# Mutating a minibinder against ribonuclease VapC

The target is VapC from Mycoplana azooxidifex, a member of a family of bacterial ribonuclease toxins. Its binding site combines helices bearing aromatic and aliphatic side chains with exposed strand edges and charged patches. The binder is a 70-residue miniprotein with three helices and a short strand.

Target sequence: MEQGAVFQSNRSQAIRLPKAVALPDDVKRVDIVAVGRTRIIAPAGEAWDSWFEGAAATPDFMSERDQPALQVRDAFNRHHGQLCISSVTLMELIYGAEKSASQERNLAVVEGFAARLEVLPYDDIAANHTGQLRAELARNGTPIGPYDQLIAGHARSRGLIVVTNSRREFDRVAGLRIEDWTI

Starting binder: GESLLERFFRRGGIFIRTPLAMALRLVERELRELESSPDAGAHAREIRFLRRLRRRLRAAIEREIERRRR

The two are predicted to dock like this:
């Protein structure tokens, strides 16, 4: 564990990193997270440009229509290093690729996608939240689909934001944070 | 057919880590690396610090979840 000095540089607060804990030379940008008085500093994550520029999935697995690649690419890059999916989502992607006429090609697309984010195991904490929200929705007479229950429970259990344009379903879940990248 | 991106946006297939969730992920990753090291004893002070930070981050996330549920 090392100590560093805090000082002012051109009206900005700065921290000198001792050589022993210096960032690698190829790190030009960092993300900084504030937790009370604590600051956590980490290198920025992988860019998505190479995935969007790689071989396309086939139409029977992924449609190319109407996608404004630059706008969606910008959203993925803006959240670089923050993105994750449930292992339940990975299961759905693998099923879609395995079912397609071009299995090998589409599995490679899934592999490339999954490599650029974290796949979160659906665990017992996720299951507890899923059971809780299922009971809450049943009491309210506002059920949602089985897949949506797993996704919502998983995201809520970890305090995550769900990216969806299906507000009819996910807005029913108390305590769930939602973003819609289509607006 | 429905694109991968259309599916993610419709079915909630993509999650975003909040700053607290990102901090917790980084602390948990570092703890796994240090605690599984053959020389973990040499990092005892760092491991204690990271375990305390992990506990505080988990508590902060849990408070946010409960606040939003009520």
């Amino acid at each position: 564990m090392e100590q560093g000095a805090v000082f002012q540089s051109n009206r900005s607060q700065a921290i000198r990193l001792p050589k022993a804990v210096a960032l690698p030379d190829d790190v030009k940008r960092v993300d900084i997270v504030a937790v009370g008085r604590t600051r956590i500093i980490a290198p920025a994550g992988e860019a998505w440009d190479s995935w969007f520029e790689g071989a396309a999935a086939t139409p029977d697995f992924m449609s190319e229509r109407d996608q404004p690649a630059l706008q969606v690419r910008d959203a993925f890059n803006r959240h670089h290093g923050q993105l994750c999916i449930s292992s339940v989502t990975l299961m759905e992607l693998i099923y879609g690729a395995e079912k397609s006429a071009s299995q090998e090609r589409n599995l490679a697309v899934v592999e490339g996608f999954a490599a650029r984010l974290e796949v979160l195991p659906y665990d017992d904490i996720a299951a507890n939240h899923t059971g809780q929200l299922r009971a809450e929705l049943a009491r309210n007479g506002t059920p949602i689909g089985p897949y949506d229950q797993l996704i919502a429970g998983h995201a809520r259990s970890r305090g995550l934001i769900v990216v969806t344009n299906s507000r009819r379903e996910f807005d029913r879940v108390a305590g769930l944070r939602i973003e819609d990248w289509t607006i | 057919g429905e694109s991968l991106l259309e599916r993610f946006f419709r079915r909630g297939g993509i999650f975003i880590r909040t700053p607290l969730a990102m901090a917790l992920r980084l602390v948990e990753r570092e703890l796994r690396e240090l605690e599984s090291s053959p020389d973990a004893g040499a990092h005892a002070r760092e491991i204690r610090f990271l375990r305390r930070l992990r506990r505080r981050l988990r508590a902060a996330i849990e408070r946010e979840i409960e606040r939003r549920r009520r």

All structures and binding outcomes here come from computation, not experiment. Mutations are always in the binder, and each design is compared with the baseline, the best design so far.

## L20D

Q: Binder L20, in the second helix, rests against target V35. Is the L20D variant predicted to enhance binding?

A: Yes, predicted binding improves, and this design becomes the baseline. D20 has no steady partner on the target, while binder F9 gains contact with target F76. Aspartate may suit an exposed position better, though the contacts do not settle the cause.

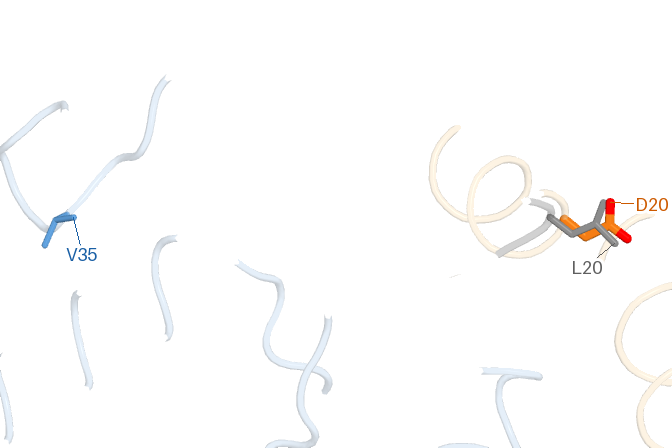
L20D near target V35, with the old side chain in gray, the new one in orange and target residues in blue. Only one of the repeated predictions is pictured each time, with dashes for its possible hydrogen bonds; the description keeps to bonds found in a majority of the models.

## R68W

Q: Binder R68, in the third helix, lies against target G175 and R177, sharing a backbone hydrogen bond with the former and a positive charge with the latter. Might R68W make a weaker binder in the model?

A: Yes, a weaker one is predicted, so the baseline stays. W68 keeps the packing and the hydrogen bond and removes the like-charge pairing, so the contacts do not explain the loss.

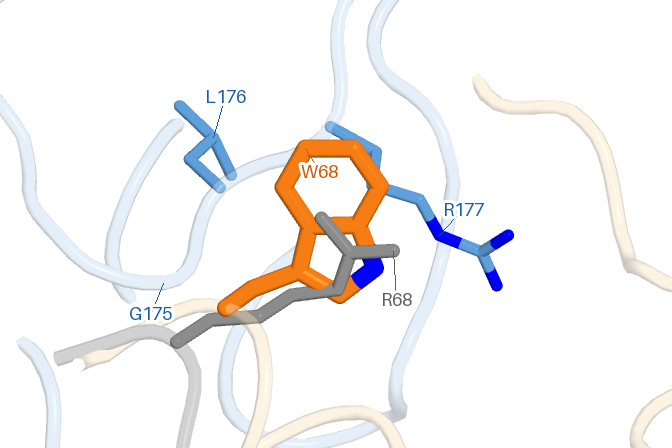
R68W beside target G175, L176 and R177.

## R11Y + I14L

Q: Binder R11, in the first helix, touches target Y147. I14, in the binder's strand, meets target F76, F113 and V163, pairing with the V163 backbone. Does R11Y + I14L weaken predicted binding?

A: No, it looks unaffected, and the baseline is kept. Y11 still meets target Y147, and L14 keeps the backbone pairing while trading target F113 for L83 and W181. Leucine probably supplies comparable hydrophobic bulk.

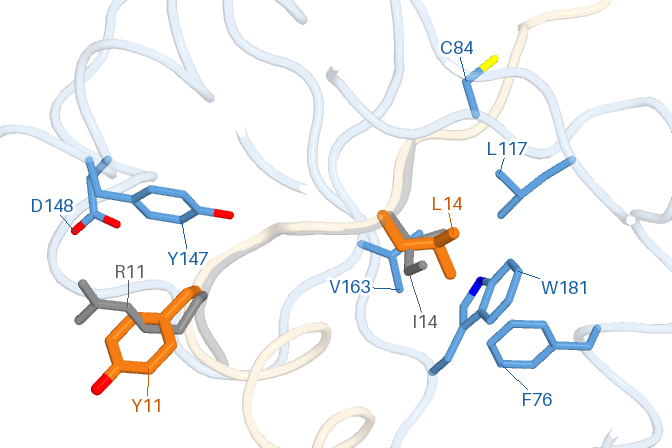
R11Y + I14L with target Y147, F76, V163 and W181.

## I65Y + R69Y

Q: In the third helix, binder I65 touches target R156 and G159, while R69 lies against target R156 and A174 and forms a salt bridge with E136. Does I65Y + R69Y make the modelled binder stickier?

A: No, it is predicted to be less sticky and is dropped. Y65 meets target H129 and R156, and Y69 offers E136 a neutral hydrogen bond. Losing the charge pair may matter, despite a new salt bridge from binder E64 to target R177, but either tyrosine could be responsible.

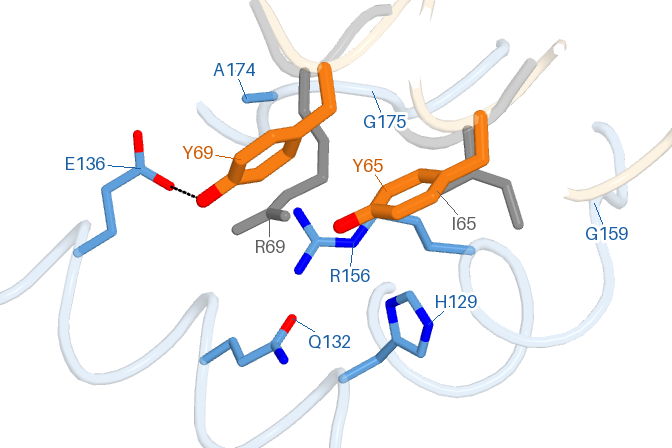
I65Y + R69Y near target H129, E136, R156 and A174.

## L4I

Q: Binder L4, in the first helix, nestles against target W51, M62 and L93. Is the L4I variant expected to enhance binding?

A: No, predicted binding is essentially unaltered, so leucine stays. I4 loses target W51 but keeps M62 and L93, apparently enough for this hydrophobic patch.

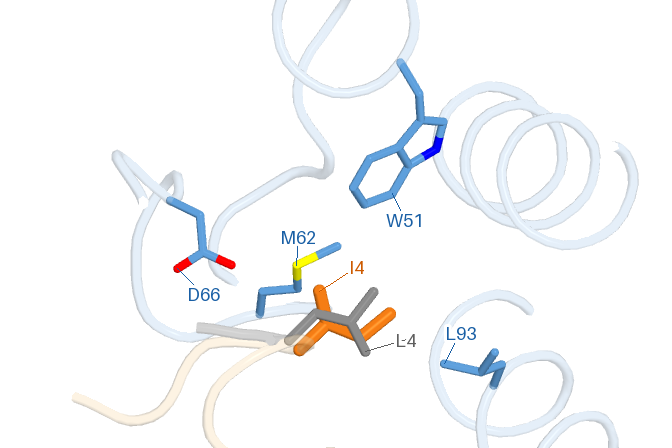
L4I among target W51, M62 and L93.

## S3G

Q: Binder S3, in the opening loop, touches target D66. Would you expect S3G to make a weaker binder?

A: Not weaker, just about equivalent in the prediction, and the baseline stands. G3 only grazes target S63 and D66, which suggests the serine side chain contributes little.

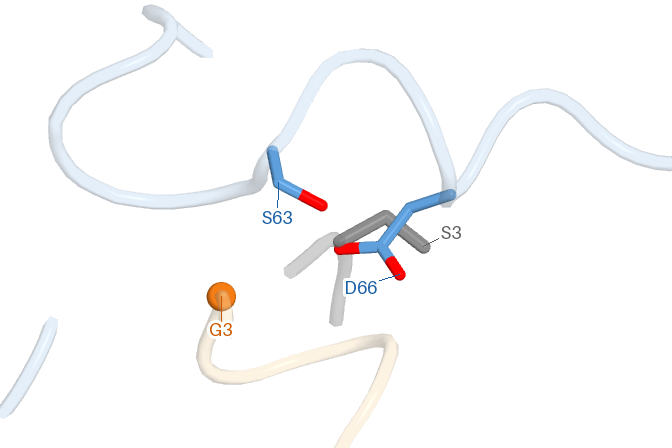
S3G near target S63 and D66, with the old binder overlaid on the new pose.

## L5E + I14A

Q: Binder L5, in the first helix, contacts target F52, P68 and F76, while I14 sits against target F76, F113 and V163. Does L5E + I14A weaken computed binding?

A: Yes, it does, and the design is set aside. E5 merely brushes target F61. A14 still pairs with and touches V163 but reaches neither phenylalanine. Both mutations withdraw hydrophobic surface from target F76, a plausible cause that cannot be assigned to either alone.

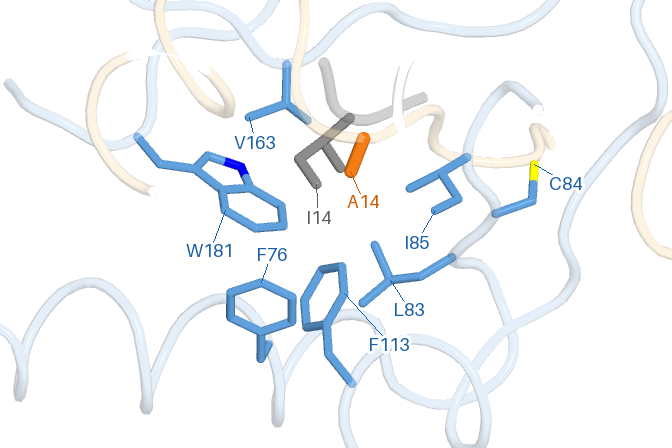
I14A with target F76, F113 and V163.

## F8L + I65V

Q: Binder F8, in the first helix, lies against target T89, L93 and F113, and I65 touches target R156 and G159. Does F8L + I65V make the binder stickier in the model?

A: Yes, it is predicted to be stickier and becomes the baseline, retaining L20D. L8 touches only target F113 and V65 only R156, and binder R10 and R68 lose backbone hydrogen bonds to the target. Smaller side chains may seat more easily, but the contacts do not explain the gain or show which mutation provides it.

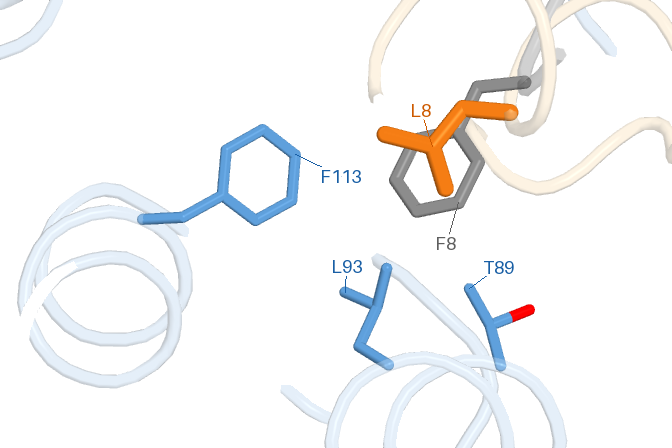
F8L beside target T89, L93 and F113.

## L4I on the new baseline

Q: Binder L4 now reaches target F61 and F113 as well as W51, M62 and L93. Does L4I enhance predicted binding in this setting?

A: No, it is again about the same, and leucine remains. I4 contacts only target M62 and L93. Staying aliphatic seems to matter more here than reaching every aromatic neighbor.

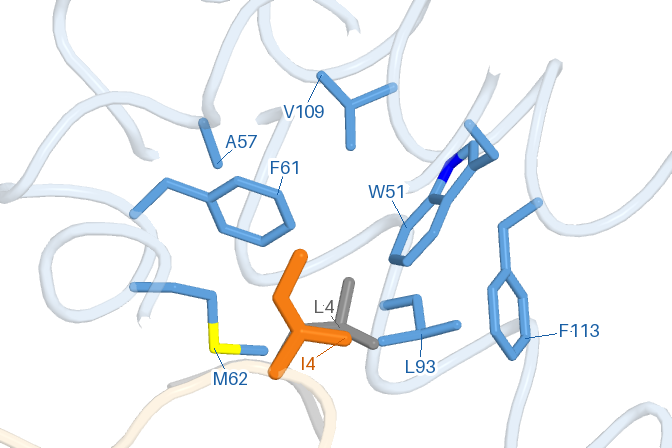
L4I with target W51, F61, M62, L93 and F113.

## F9I

Q: Binder F9, in the first helix, meets target V72, F76, V163 and W181, and its backbone hydrogen-bonds to T164 and N165. Could you say whether F9I is predicted to make a weaker binder?

A: Not weaker, roughly equivalent in the model, so the baseline holds. I9 keeps target V72, V163 and the T164 bond, but loses F76, W181 and the N165 bond. New backbone hydrogen bonds from binder G1 and R10 may compensate, and the ring appears dispensable.

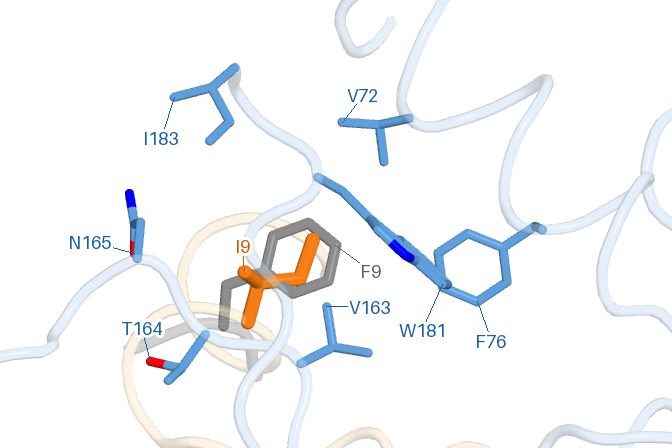
F9I among target V72, F76, V163, T164 and W181.

## G1A + I16P

Q: Binder G1, at the chain's tip, skims target S63 and R65. I16, in the strand, contacts target H79, Q82, I161, V163 and W181, pairing with the I161 backbone. Does G1A + I16P weaken modelled binding?

A: Yes, greatly, and the design is discarded. A1 has no lasting contact. P16 keeps a backbone bond to target I161 but leaves H79 and Q82, and binder R17 loses a hydrogen bond to Q82. Proline, which lacks an amide hydrogen and constrains the backbone, is the likelier culprit, though it is not tested alone.

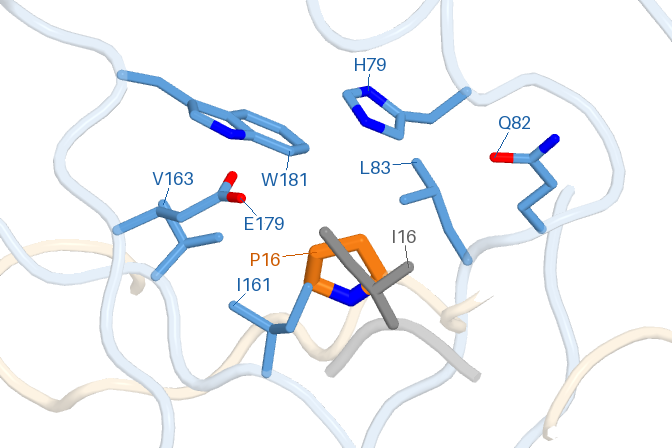
I16P with target H79, Q82, I161, V163 and W181.

## L4R + R69N

Q: Binder L4 occupies the patch around target W51, M62, L93 and F113, while R69 forms its salt bridge with target E136. Does L4R + R69N make the predicted binder stickier?

A: No, it is predicted to be far less sticky, and the baseline stays. R4 touches only target F61 and M62, N69 loses the salt bridge, and binder L5 slips off target F52 and F76. A charge in the hydrophobic patch and a broken ion pair could both contribute.

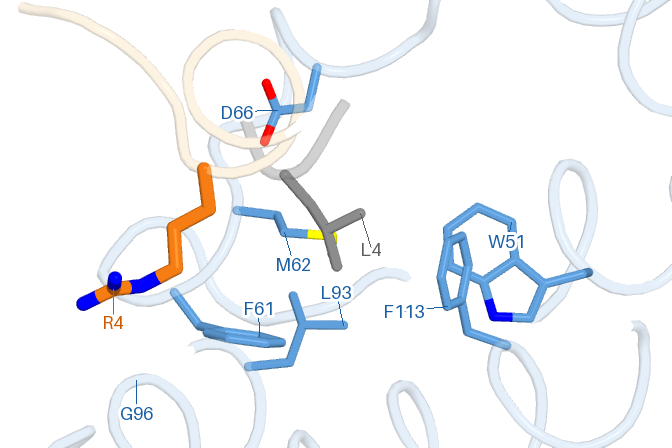
L4R near target W51, F61, M62, L93 and F113.

## F9D

Q: Binder F9 covers target V72, F76, V163 and W181. Is the F9D variant computed to enhance binding?

A: No, it reduces predicted binding and is not kept. D9 adds hydrogen bonds to target N165, but abandons those hydrophobic partners and sits near the like-charged target D180. Since isoleucine is tolerated, the likely problem is replacing a nonpolar side chain with an acid.

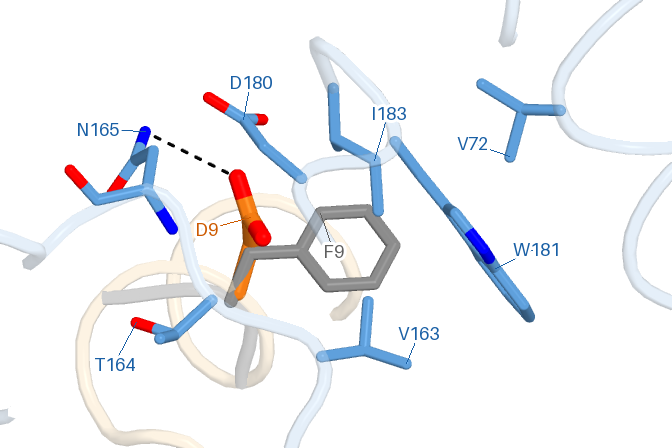
F9D with target V163, N165, D180 and W181.

## L4A + F9W

Q: Binder L4 contacts target W51, F61, M62, L93 and F113, and F9 contacts target V72, F76, V163 and W181. Might L4A + F9W be expected to make a weaker binder?

A: Yes, the prediction is weaker, leaving the baseline in place. A4 packs only against target M62, while W9 keeps the phenylalanine's hydrophobic partners but loses the backbone bond to target N165. Underfilling at position 4 is plausible, although tryptophan's bulk may also cost something.

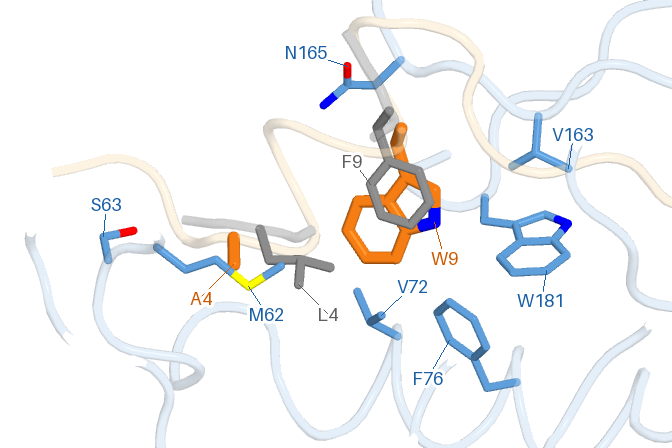
L4A + F9W with target M62, V72, F76, V163 and W181.

## T18W

Q: Binder T18, in the loop after the strand, touches target I161. Does T18W weaken predicted binding?

A: Yes, by a large margin, so threonine stays. W18 still touches target I161, but binder I16 and M22 lose packing against target Q82, while binder R45 and F49 newly meet target Q132. The large ring probably forces the binder to sit differently.

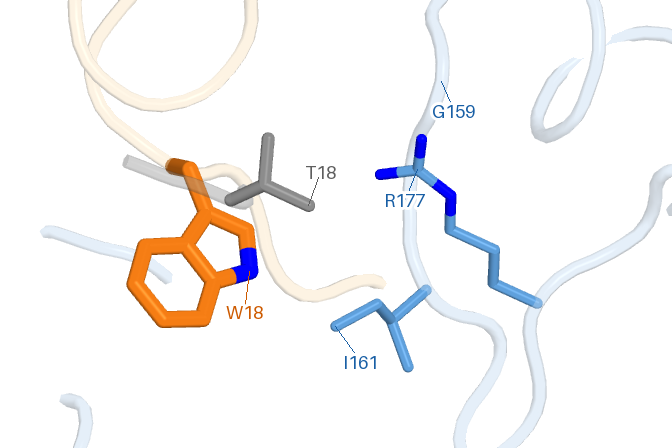
T18W beside target G159, I161 and R177.

## I14D + F15Y

Q: In the strand, binder I14 meets target F76, F113 and V163. F15 pairs with the target C84 backbone and fills a pocket that includes I85, I151, A155, L160 and V162. Does I14D + F15Y make the modelled binder stickier?

A: No, it is predicted to be much less sticky and is dropped. Y15 keeps the pocket contacts and adds a hydrogen bond to the target I151 backbone, whereas D14 loses both phenylalanines. An acid in nonpolar surroundings is the likelier cause, but a cost from the tyrosine hydroxyl cannot be excluded.

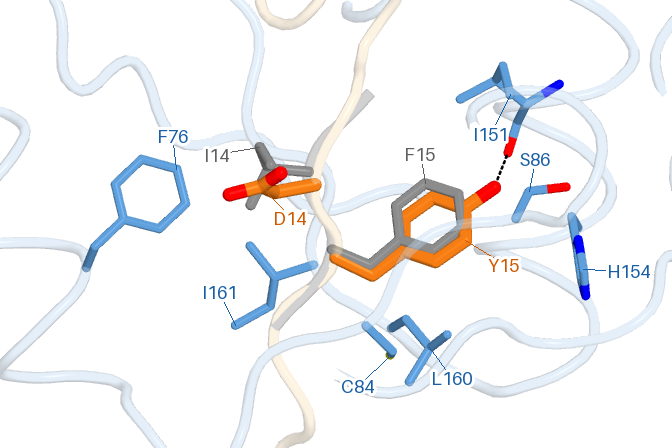
I14D + F15Y with target F76, C84, I151 and L160.

## L5I + R17M

Q: Binder L5 touches target F52, P68 and F76. R17, just past the strand, hydrogen-bonds to target Q82, touches L160 and forms a salt bridge with E118. Is the L5I + R17M variant predicted to enhance binding?

A: Yes, predicted binding improves, making this the baseline. I5 exchanges target P68 for W51. M17 keeps the backbone pairing with target Q82 and lies against Q82, C84, E118 and L160. Binder R29 now forms a salt bridge with target E118, and binder E28 with target R158. Better nonpolar packing alongside these charge pairs may explain the gain, which belongs to the two mutations jointly.

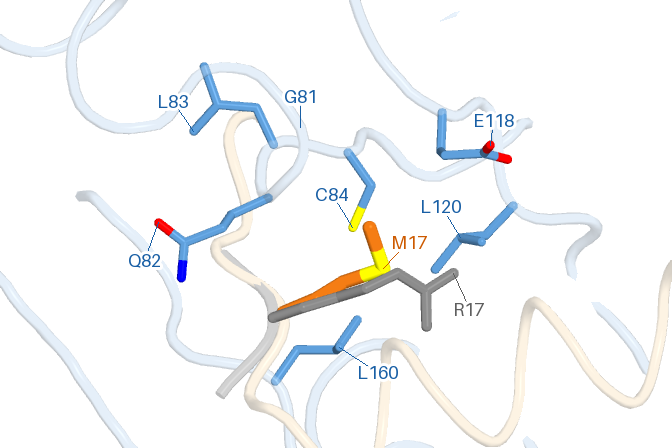
R17M with target Q82, C84, E118 and L160.

## F9I + F15Q

Q: Binder F9 lies against target V72, F76, V163, W181 and T182, and F15 fills the pocket around target I85, I151, L160 and V162. Would F9I + F15Q make a weaker binder in the model?

A: Not weaker, about equivalent as predicted, and the baseline is unchanged. I9 retains target V163 and W181. Q15 keeps the backbone pairing with target C84 but packs only against L160 and V162. That pairing may matter more than filling the pocket, and new contacts from binder I5, L8 and R10 may offset the losses.

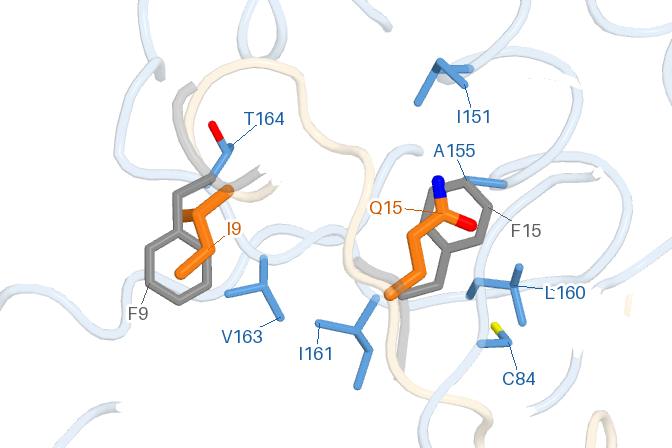
F9I + F15Q with target C84, L160, V162's neighbors I161 and V163, and T164.

## What VapC wants from a binder

The best design carries L5I, F8L, R17M, L20D and I65V. Its predicted binding is far better than the starting design's, and its modelled interface is confident.

Final binder: GESLIERLFRRGGIFIMTPDAMALRLVERELRELESSPDAGAHAREIRFLRRLRRRLRAAIEREVERRRR

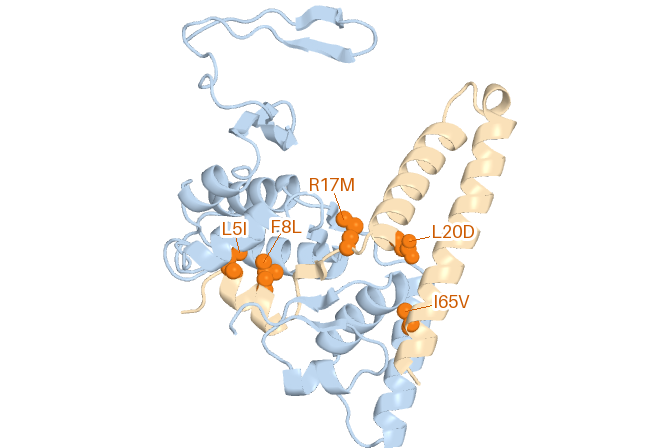
The final complex, with the target pale blue, the binder pale orange and side chains that differ from the start as orange spheres.

The predictions favor hydrophobic side chains at binder positions 4, 5, 8, 9 and 14, facing target W51, F52, M62, F76, L93, F113 and V163. Leucine or isoleucine generally serves, and aromatic rings are not required at 8 or 9. Designs with a charge at 4, 5, 9 or 14, or alanine at 4 or 14, all fare worse, though only F9D is tested alone.

They also favor preserving the backbone pairing of binder residues 14 to 17 with target V163, C84, I161 and Q82. Isoleucine suits 16 and methionine suits 17, while 15 accepts glutamine alongside F9I. Proline at 16 and a bulky ring at 18 are best avoided.

At the edges, the predictions favor aspartate at binder position 20, valine at 65 as introduced with F8L, and arginine over tryptophan at 68. Keeping binder R69 opposite target E136 also looks prudent, although it is only ever replaced together with another residue.